# Shaping a minibinder against a DJ-1/PfpI domain

A cysteine in a loop, accompanied by methionine, proline and aromatic side chains, marked the binding site on this target, a bacterial DJ-1/PfpI domain-containing protein. The binder was a helical miniprotein of 92 residues.

Target sequence: MKKVAVHLVTGFEEIEAVTIIDVLRRANLEVTTVSMTASNEVTGAHQIPVIADVLFSEVEYSNIDALVLPGGMPGAKNLDEHEGLQQQITQFNHEQKLLGAICAAPLVFGHLGILKGKKAVCYPGFESELHGAEILKSPTAVSGNIVTGTGVGTALKFALQLVEELAGKEKSKQLAKAVLVE

Starting binder sequence: QRRYEFSDLAGNGLFTTARRAKDAFLYLRYELFQQGASAAEIENLLRQADRELRLVRRRTRRAGRDTRQSRRDARAFRAAIRSARRALREEQ

The two are predicted to dock like this:
């Protein structure tokens, strides 16, 4: 069973985060929600609080197969400023483990330089922050170990792309029908 | 008025670095775009961002802080403005 860490920070995009968590759990993936704050309760950009499973300091990242960043502002900025998260992302990329980010959150990968020569997407207006990336016009992009998505309206497609990478195309297609993406 | 002006995001009324000005620009553009701002509103933001880039660079040079990092931050802010301007023209 693949294990996924979904990171919640003050100002995260609630629709994106919950969509990712919900869809990945439907795929029978082990999803751990990680608070990037001192509290398990994390409030999103639109004032919806969510109770995370664990704090950042409690995660054993060597046991995690995928690291996923929901977007939102100021959420993406707060993720970008978290040094411990930067270290884990860099390690995941070195090990070629799956990295996912949606909306404004791909800027975190861009600022770390791991998008150089990669194909990526993001929320409109953040493209220059994806340093060195080839920006696509699709809802999602897969480039090696990195998956990116554009935002709220494509959150289901982004989550299903993660399912495809972690559990295979057939599982992703089954879920796409089940959640009425078709 | 439910939208912020770019200058309202500067702490003491002035941005001290191009990095902070770029962050404010990205935030305000994000807020305006998701709220359905008109092309005219985005154009106004772009003009304000262009002006602030020039002012921050001038302030940095006069204060003796024209470092390699400050120049990189200024180029990043300019790139963000150019990218947003291109996107606006393509939508027309």
């Amino acid at each position: 069973m693949k294990k996924v860490a979904v990171h919640l920070v003050t100002g995260f995009e609630e629709i994106e985060a919950v969509t990712i968590i919900d869809v990945l759990r439907r795929a029978n993936l082990e999803v751990t929600t990680v608070s990037m704050t001192a509290s398990n309760e994390v409030t999103g950009a639109h004032q919806i609080p969510v109770i995370a499973d664990v704090l950042f300091s409690e995660v054993e990242y060597s046991n995690i197969d995928a690291l996923v960043l929901p977007g939102g502002m100021p959420g993406a900025k707060n993720l970008d400023e978290h040094e411990g998260l930067q270290q884990q992302i860099t390690q995941f990329n070195h090990e070629q483990k799956l990295l996912g980010a949606i909306c404004a959150a791909p800027l975190v990968f861009g600022h770390l330089g791991i998008l150089k020569g990669k194909k990526a997407v993001c929320y409109p207006g953040f493209e220059s922050e994806l340093h060195g990336a080839e920006i696509l016009k699709s809802p999602t992009a897969v480039s090696g170990n990195i998956v990116t998505g554009t935002g709220v309206g494509t959150a289901l497609k982004f989550a299903l792309q993660l399912v495809e990478e972690l559990a295979g195309k057939e599982k992703s297609k089954q879920l796409a029908k089940a959640v009425l993406v078709e | 008025q439910r939208r912020y002006e770019f200058s309202d995001l500067a702490g003491n009324g002035l941005f001290t670095t191009a990095r902070r000005a770029k962050d404010a620009f990205l935030y305000l553009r994000y807020e305006l775009f998701q709220q359905g701002a008109s092309a005219a509103e985005i154009e106004n933001l772009l003009r304000q961002a262009d002006r602030e880039l020039r002012l921050v660079r001038r302030r940095t040079r006069r204060a003796g802080r024209d470092t390699r990092q400050s120049r990189r931050d200024a180029r990043a802010f300019r790139a963000a403005i150019r990218s947003a301007r291109r996107a606006l023209r393509e939508e027309q």

The site included the target's Cys103, loop residues Gly72 to Pro74 and Tyr123 to Phe126, and helical stretches bearing Lys77, Asp80 and Glu127 to Glu129. All structures were predicted, and every outcome came from comparing computed interfaces rather than from measurement. Each trial altered the best design so far, called the template.

## Helix 2 and the target's loops

Trial 1 changed the binder's Tyr30 to Val. The tyrosine, on helix 2, had rested against the target's Met73, Tyr123 and Phe126. Predicted binding was greatly reduced, and the variant could not be placed reliably on the target. Valine was probably too short to fill the space among these side chains.

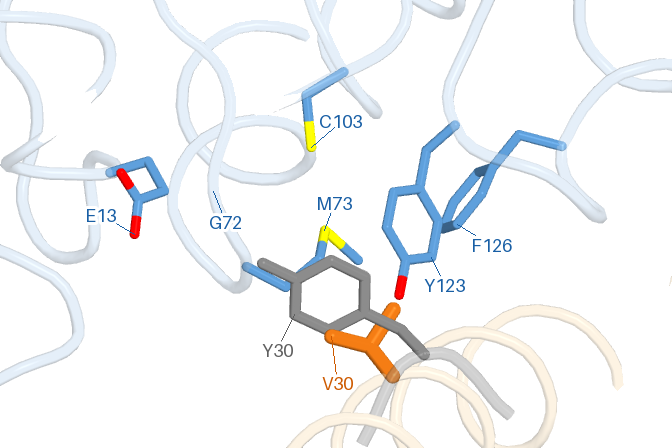
Tyr30 to Val, with the old side chain in gray, the new one in orange, and target residues including Met73, Cys103, Tyr123 and Phe126 in blue. In every panel, a dashed line is a polar contact in that particular model; the text follows the consensus of the predictions, so the two can differ.

Trial 2 changed Asp23 to Leu, at a helix 2 position touching the target's Lys77. Predicted binding was essentially unchanged, and the template stayed. The binder shifted, bringing the leucine against the target's His111 and Glu129. New contacts near the binder's N terminus may have offset those lost by its Lys22 and Phe33.

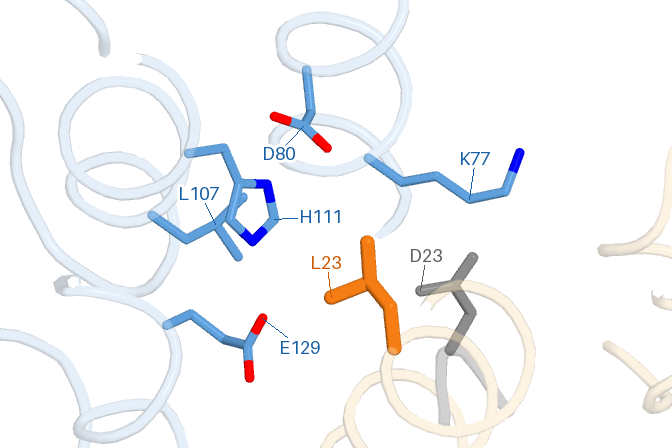
Asp23 to Leu, with target Lys77, Asp80, His111 and Glu129.

In trial 3 the change was Phe33 to Arg, replacing a helix 2 ring that lay on the target's Tyr123 and Pro124. Predicted binding improved greatly, and this variant became the template. The arginine lay against Tyr123 and hydrogen-bonded to it, while binder Tyr27 reached target Pro74 and binder Tyr30 reached target Gly72 and Cys103. The benefit may therefore have come from better seating of the whole helix in this design.

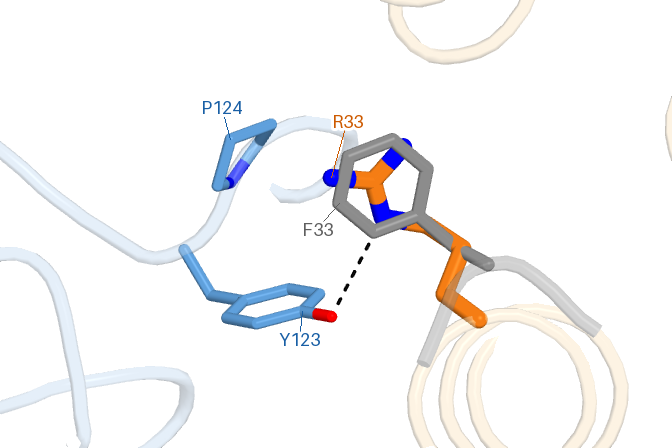
Phe33 to Arg, beside target Tyr123 and Pro124.

## Helix 4 beside the target's Gly125 and Glu127

Trial 4 changed Ala84 to Val on binder helix 4, where the alanine had just grazed the target's Gly125. The result was a large reduction in predicted binding. No dependable bound arrangement emerged, so contacts offered no explanation. Valine branches close to the backbone, and that shape may have fitted poorly here.

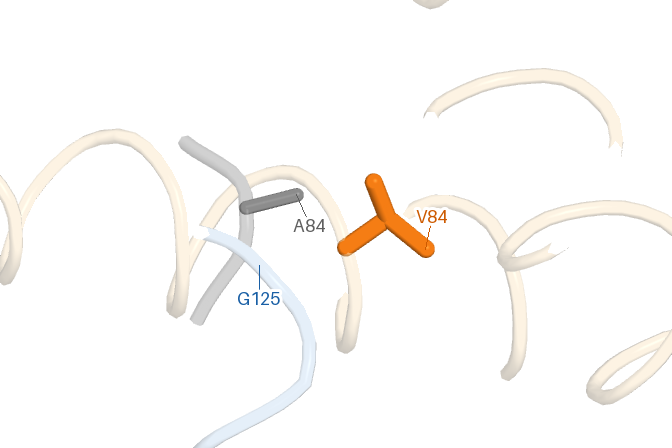
Ala84 to Val, opposite target Gly125.

The binder's neighbouring Ser83 formed a hydrogen bond with the target's Glu127, and trial 5 changed Ser83 to Asn. Predicted binding was sharply reduced, leaving the binder's placement uncertain. A longer amide probably could not reproduce the close hydrogen-bond geometry of the small hydroxyl. Neither helix 4 change was kept.

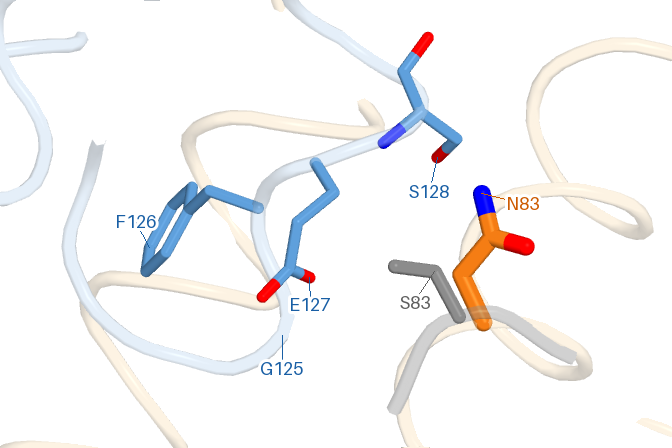
Ser83 to Asn, overlaid on the earlier design's pose, with target Gly125 to Ser128.

## The flanks of the aromatic patch

Trial 6 combined Asp23 to Tyr with Arg29 to Asn, both on helix 2. The aspartate had touched the target's Lys77 but sat near its similarly charged Glu81, and the arginine had hydrogen-bonded to the backbone of target Pro124. Predicted binding improved, and both changes entered the template.

Tyr23 retained the lysine contact and hydrogen-bonded to target Asp80, while Asn29 preserved the backbone bond. The binder's Arg33 lost its hydrogen bond to target Tyr123 but now touched Pro124. Relief of charge repulsion may have helped, although the trial did not separate the two changes.

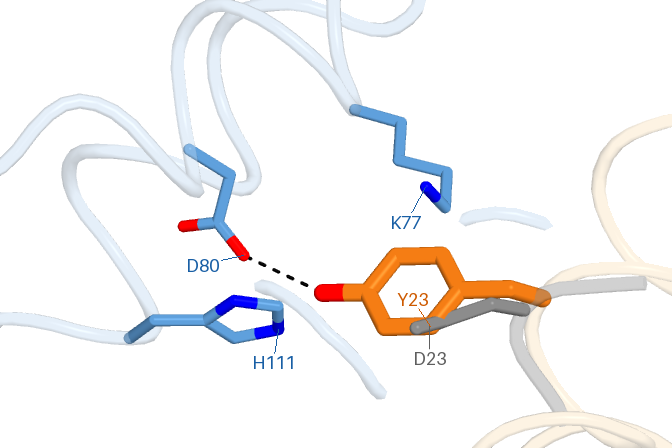
Asp23 to Tyr, with target Lys77, Asp80 and His111.

Trial 7 paired Arg33 to Asn on helix 2 with Ala80 to His on helix 4. The arginine had lain along the target's Tyr123 and Pro124, and the alanine's backbone had hydrogen-bonded to target Ser128. Together the changes greatly reduced predicted binding, and they were dropped.

Asn33 made no lasting contact. His80 formed hydrogen bonds with the target's Gly125, Ser128 and Glu129, but the binder's Asn29, Gln34 and Ser83 each lost hydrogen bonding. The new bonds apparently did not make up for the disturbed ones, and either change could have been responsible.

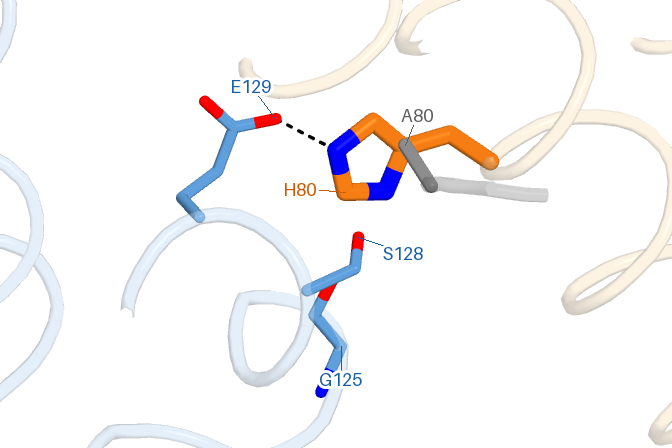
Ala80 to His, with target Gly125, Ser128 and Glu129.

In trial 8, helix 2 received Lys22 to Phe and Leu26 to Lys. The original lysine had formed a salt bridge with the target's Glu129, and the leucine had covered target Phe126 and Glu129. Predicted binding was much reduced, no reliable complex was obtained, and the template stood. Removing the salt bridge and putting a charge against an aromatic surface were both plausible causes.

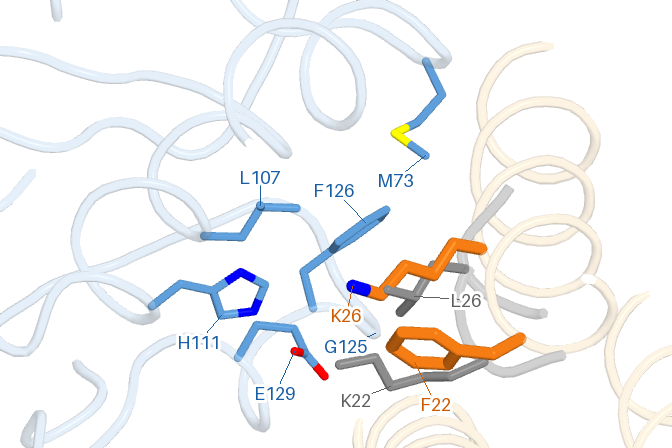
Lys22 to Phe and Leu26 to Lys, with target Met73, His111, Phe126 and Glu129.

Trial 9 changed the binder's Tyr23 to Phe and Ala84 to Met. The tyrosine had contacted target Lys77 and Asp80, while the alanine had brushed target Gly125. Predicted binding stayed about the same, so neither was adopted. Phe23 kept the lysine contact without the hydrogen bond to Asp80, and Met84 settled against Gly125. Tolerance of the larger but flexible methionine suggested that valine's difficulty in trial 4 was shape more than size.

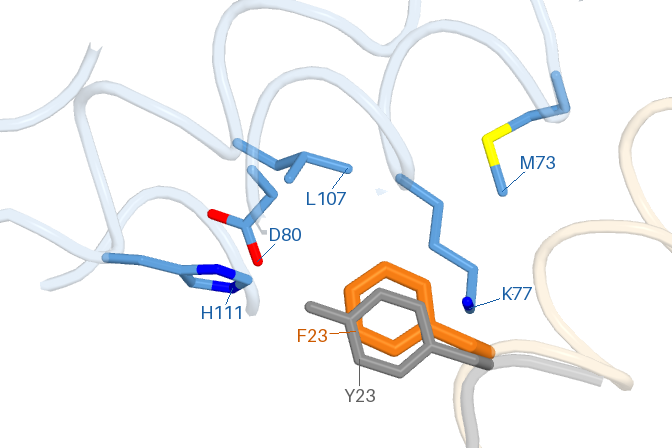
Tyr23 to Phe, with target Met73, Lys77, Asp80 and His111.

## Around the target's Pro124

Trial 10 changed Ala87 to Val, at a helix 4 position resting on the target's Pro124. This left predicted binding effectively unchanged and the template in place. The valine met target Glu127 instead, perhaps compensating for hydrogen bonds lost by the binder's Ala80 and Ser83.

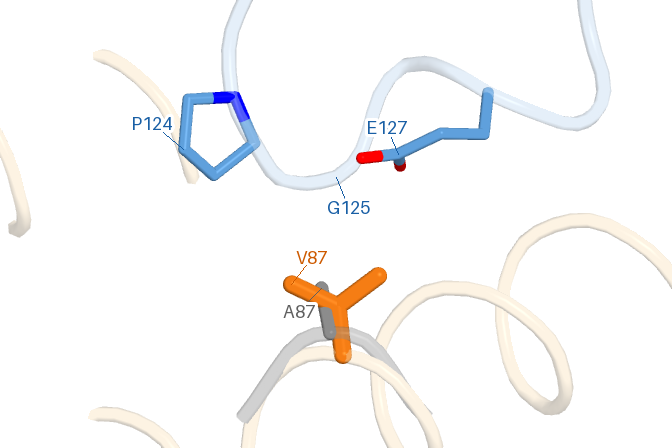
Ala87 to Val, with target Pro124, Gly125 and Glu127.

Trial 11 brought together Asp8 to Ile on helix 1 and Asn29 to Tyr on helix 2. The aspartate had no persistent target contact, whereas the asparagine bonded to the backbone of target Pro124. The pair improved predicted binding and was carried forward.

Tyr29 kept the backbone hydrogen bond and laid its ring across the target's Pro124, Gly125 and Phe126. Glycine leaves the backbone exposed, offering a surface suited to a flat ring. Since Ile8 still made no stable contact, the tyrosine was the likelier contributor, though it was not tested alone.

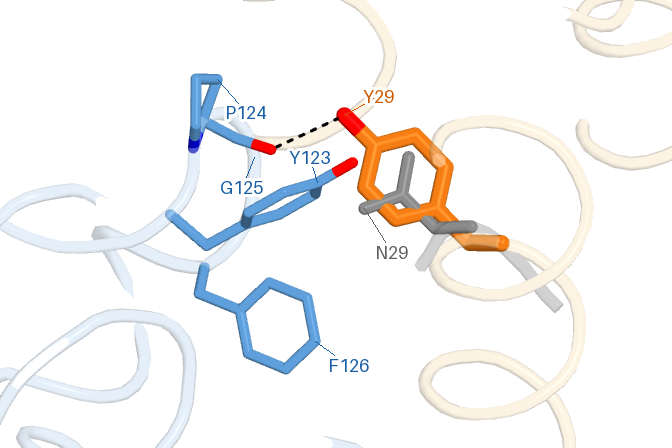
Asn29 to Tyr, with target Tyr123 to Phe126.

Trial 12 changed the binder's Tyr23 to Asp and Ala87 to Val. The tyrosine had engaged target Lys77 and Asp80, and the alanine target Pro124. There was no appreciable change in predicted binding, and the template was retained. Asp23 touched only the lysine, and Val87 met Pro124 and Gly125, while binder Tyr29 lost its packing against the proline. A ring at position 23 thus seemed dispensable here.

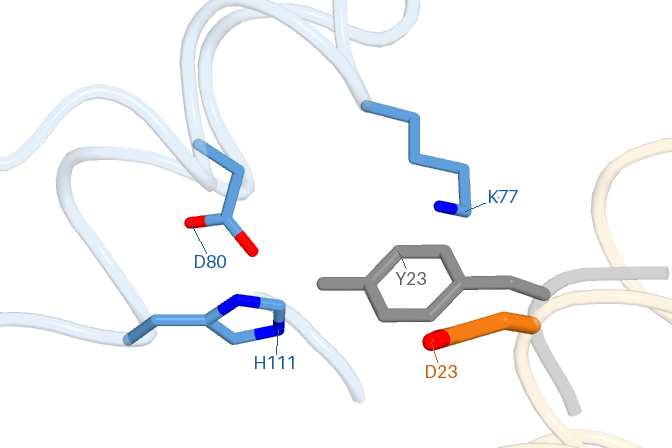
Tyr23 to Asp, with target Lys77, Asp80 and His111.

Trial 13 restored two starting residues of the binder through Tyr23 to Asp and Arg33 to Phe. The tyrosine had contacted target Lys77 and Asp80, and the arginine target Tyr123. Predicted binding was about unchanged, and the template kept Tyr23 and Arg33.

Asp23 again sat near target Glu81, Phe33 covered target Tyr123 and Pro124, and binder Gln34 regained a backbone hydrogen bond to Tyr123. The large advantage of arginine in trial 3 apparently depended on context, perhaps mattering less once Tyr29 held the same target loop.

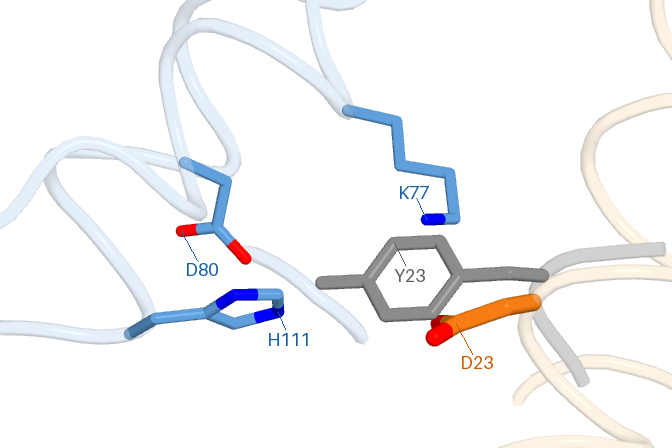
Tyr23 to Asp, beside the target's Lys77, Asp80 and His111.

## The target's Phe126 and the acidic rim

Trial 14 changed the binder's Leu26 to Phe, where the leucine lay against target Phe126 and Glu129. Predicted binding held level, and leucine was retained. The ring touched the same partners, suggesting that leucine already covered them adequately. Elsewhere, binder Arg19 gained a salt bridge to target Glu81, and binder Ala80 lost its backbone bond to target Ser128.

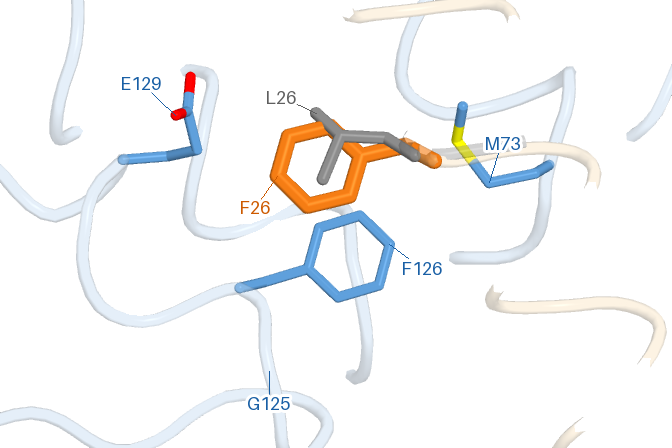
Leu26 to Phe, with target Met73, Phe126 and Glu129.

Trial 15 changed Arg19 to Tyr and Tyr29 to Trp on helix 2. The arginine had scarcely reached target Asp80, while Tyr29 had spanned target Pro124 to Phe126. With predicted binding essentially unchanged, neither was kept. Tyr19 hydrogen-bonded to target Glu81, and Trp29 retained the backbone bond while covering Gly125 and Phe126. Either ring seemed able to serve this loop, and added contacts from the binder's Phe15 and Tyr23 brought no net gain.

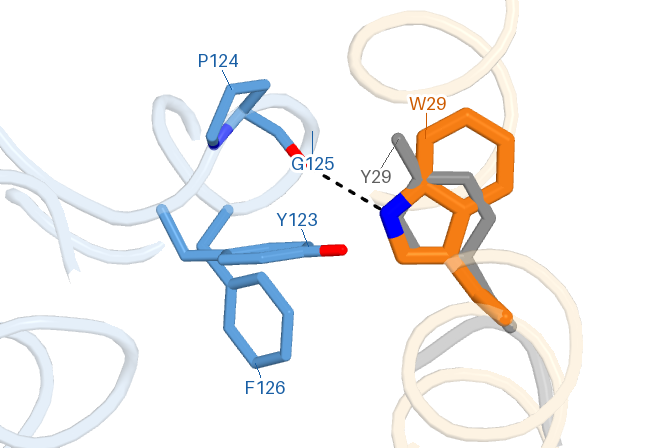
Tyr29 to Trp, with target Tyr123 to Phe126.

## The end of helix 4 and its helix 2 partners

Trial 16 combined Leu26 to Tyr with Glu91 to Pro in the binder. The leucine had contacted target Phe126 and Glu129, and the glutamate had lightly touched target Pro124. Predicted binding was about the same, as was the choice of template. Tyr26 kept the packing and added a hydrogen bond to Glu129, Pro91 had no regular partner, and binder Arg19 formed salt bridges with target Asp80 and Glu81. Such polar contacts may have added little because water competes for them.

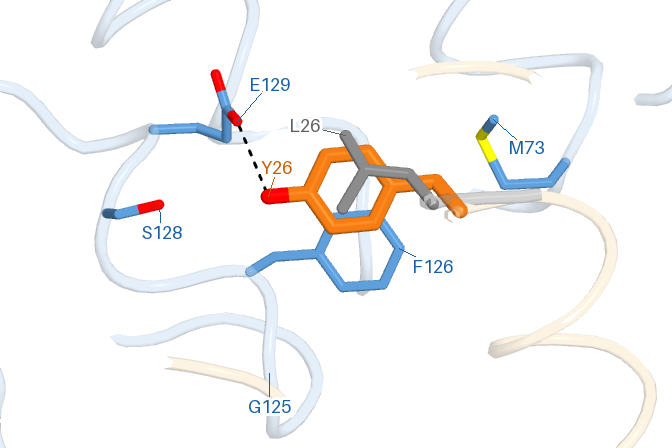
Leu26 to Tyr, with target Met73, Phe126, Ser128 and Glu129.

Trial 17 changed Glu90 to Leu and Glu91 to Asn on helix 4. The former had made a salt bridge with target Lys137, and the latter had skimmed target Pro124. The variant showed practically unchanged predicted binding and was set aside. Neither new residue held a contact, implying that this peripheral salt bridge contributed little.

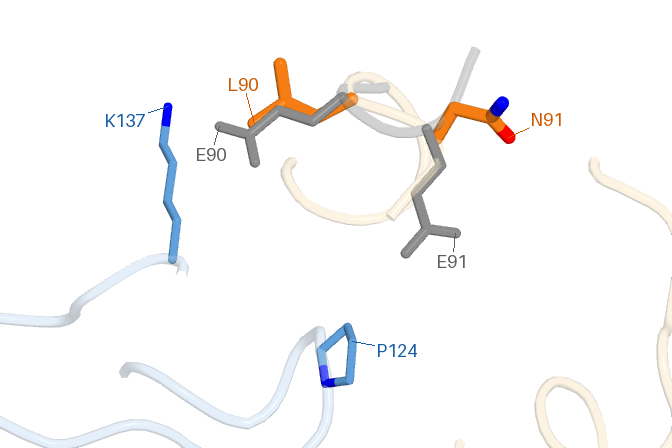
Glu90 to Leu and Glu91 to Asn, with target Pro124 and Lys137.

Trial 18 changed the binder's Arg33 to Met and Ala87 to Arg, at positions touching target Tyr123 and Pro124, respectively. Predicted binding was reduced, and the template remained. Both contacts survived and Arg87 added a salt bridge to target Glu127, but binder Tyr29 no longer lay on Pro124. That loss had been tolerated in trial 12, so the contacts did not clearly explain the reduction.

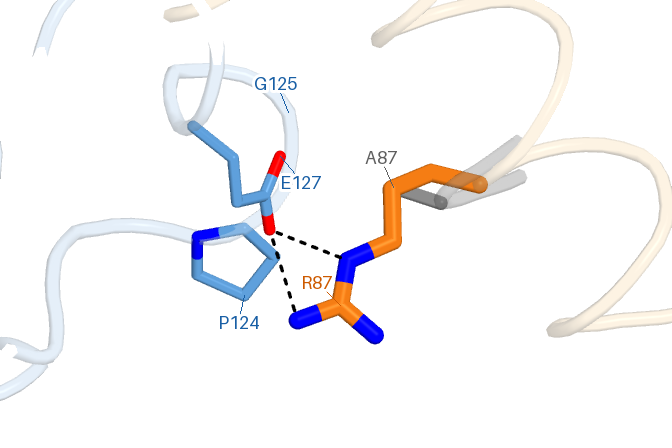
Ala87 to Arg, with target Pro124, Gly125 and Glu127.

## The interface as a whole

The best design was the template from trial 11, whose predicted binding was greatly improved over the start and whose interface was modelled with confidence. Its net changes were Asp8 to Ile, Asp23 to Tyr, Arg29 to Tyr (by way of Asn) and Phe33 to Arg.

Final binder sequence: QRRYEFSILAGNGLFTTARRAKYAFLYLYYELRQQGASAAEIENLLRQADRELRLVRRRTRRAGRDTRQSRRDARAFRAAIRSARRALREEQ

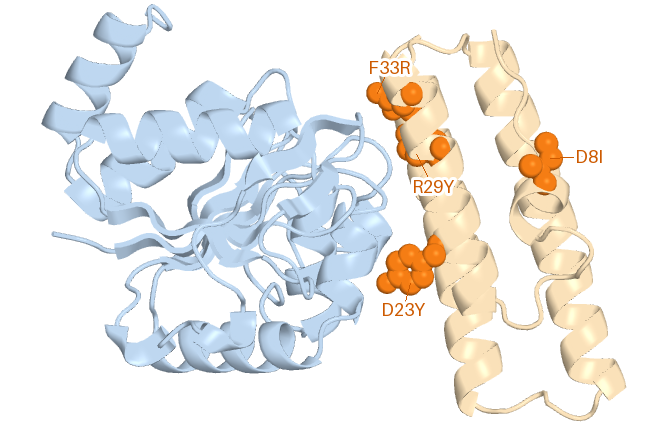
The final complex, with the target in pale blue, the binder in pale orange, and side chains that differ from the start as orange spheres.

On binder helix 2, the predictions favored an aromatic face. Tyr30 reached among the target's Met73, Cys103, Tyr123 and Phe126, with Tyr27 alongside on target Met73 and Pro74. Position 29 suited a ring able to cover the target's Gly125 and Phe126 while hydrogen-bonding to the Pro124 backbone. Position 26 accepted Leu, Phe or Tyr, next to the salt bridge from Lys22 to target Glu129. Position 33 favored Arg against target Tyr123, although Phe served in a later combination.

On helix 4, the predictions favored small residues close to the target's Pro124 to Ser128, particularly Ser83, with alanine sufficient at 80, 84 and 87. Binder positions 23, 90 and 91 were permissive. The predictions argued against Val at 30 or 84 and Asn at 83, and against the pairs Phe22 with Lys26, Asn33 with His80, and Met33 with Arg87. Extra polar contacts at the rim were no dependable route to better predicted binding.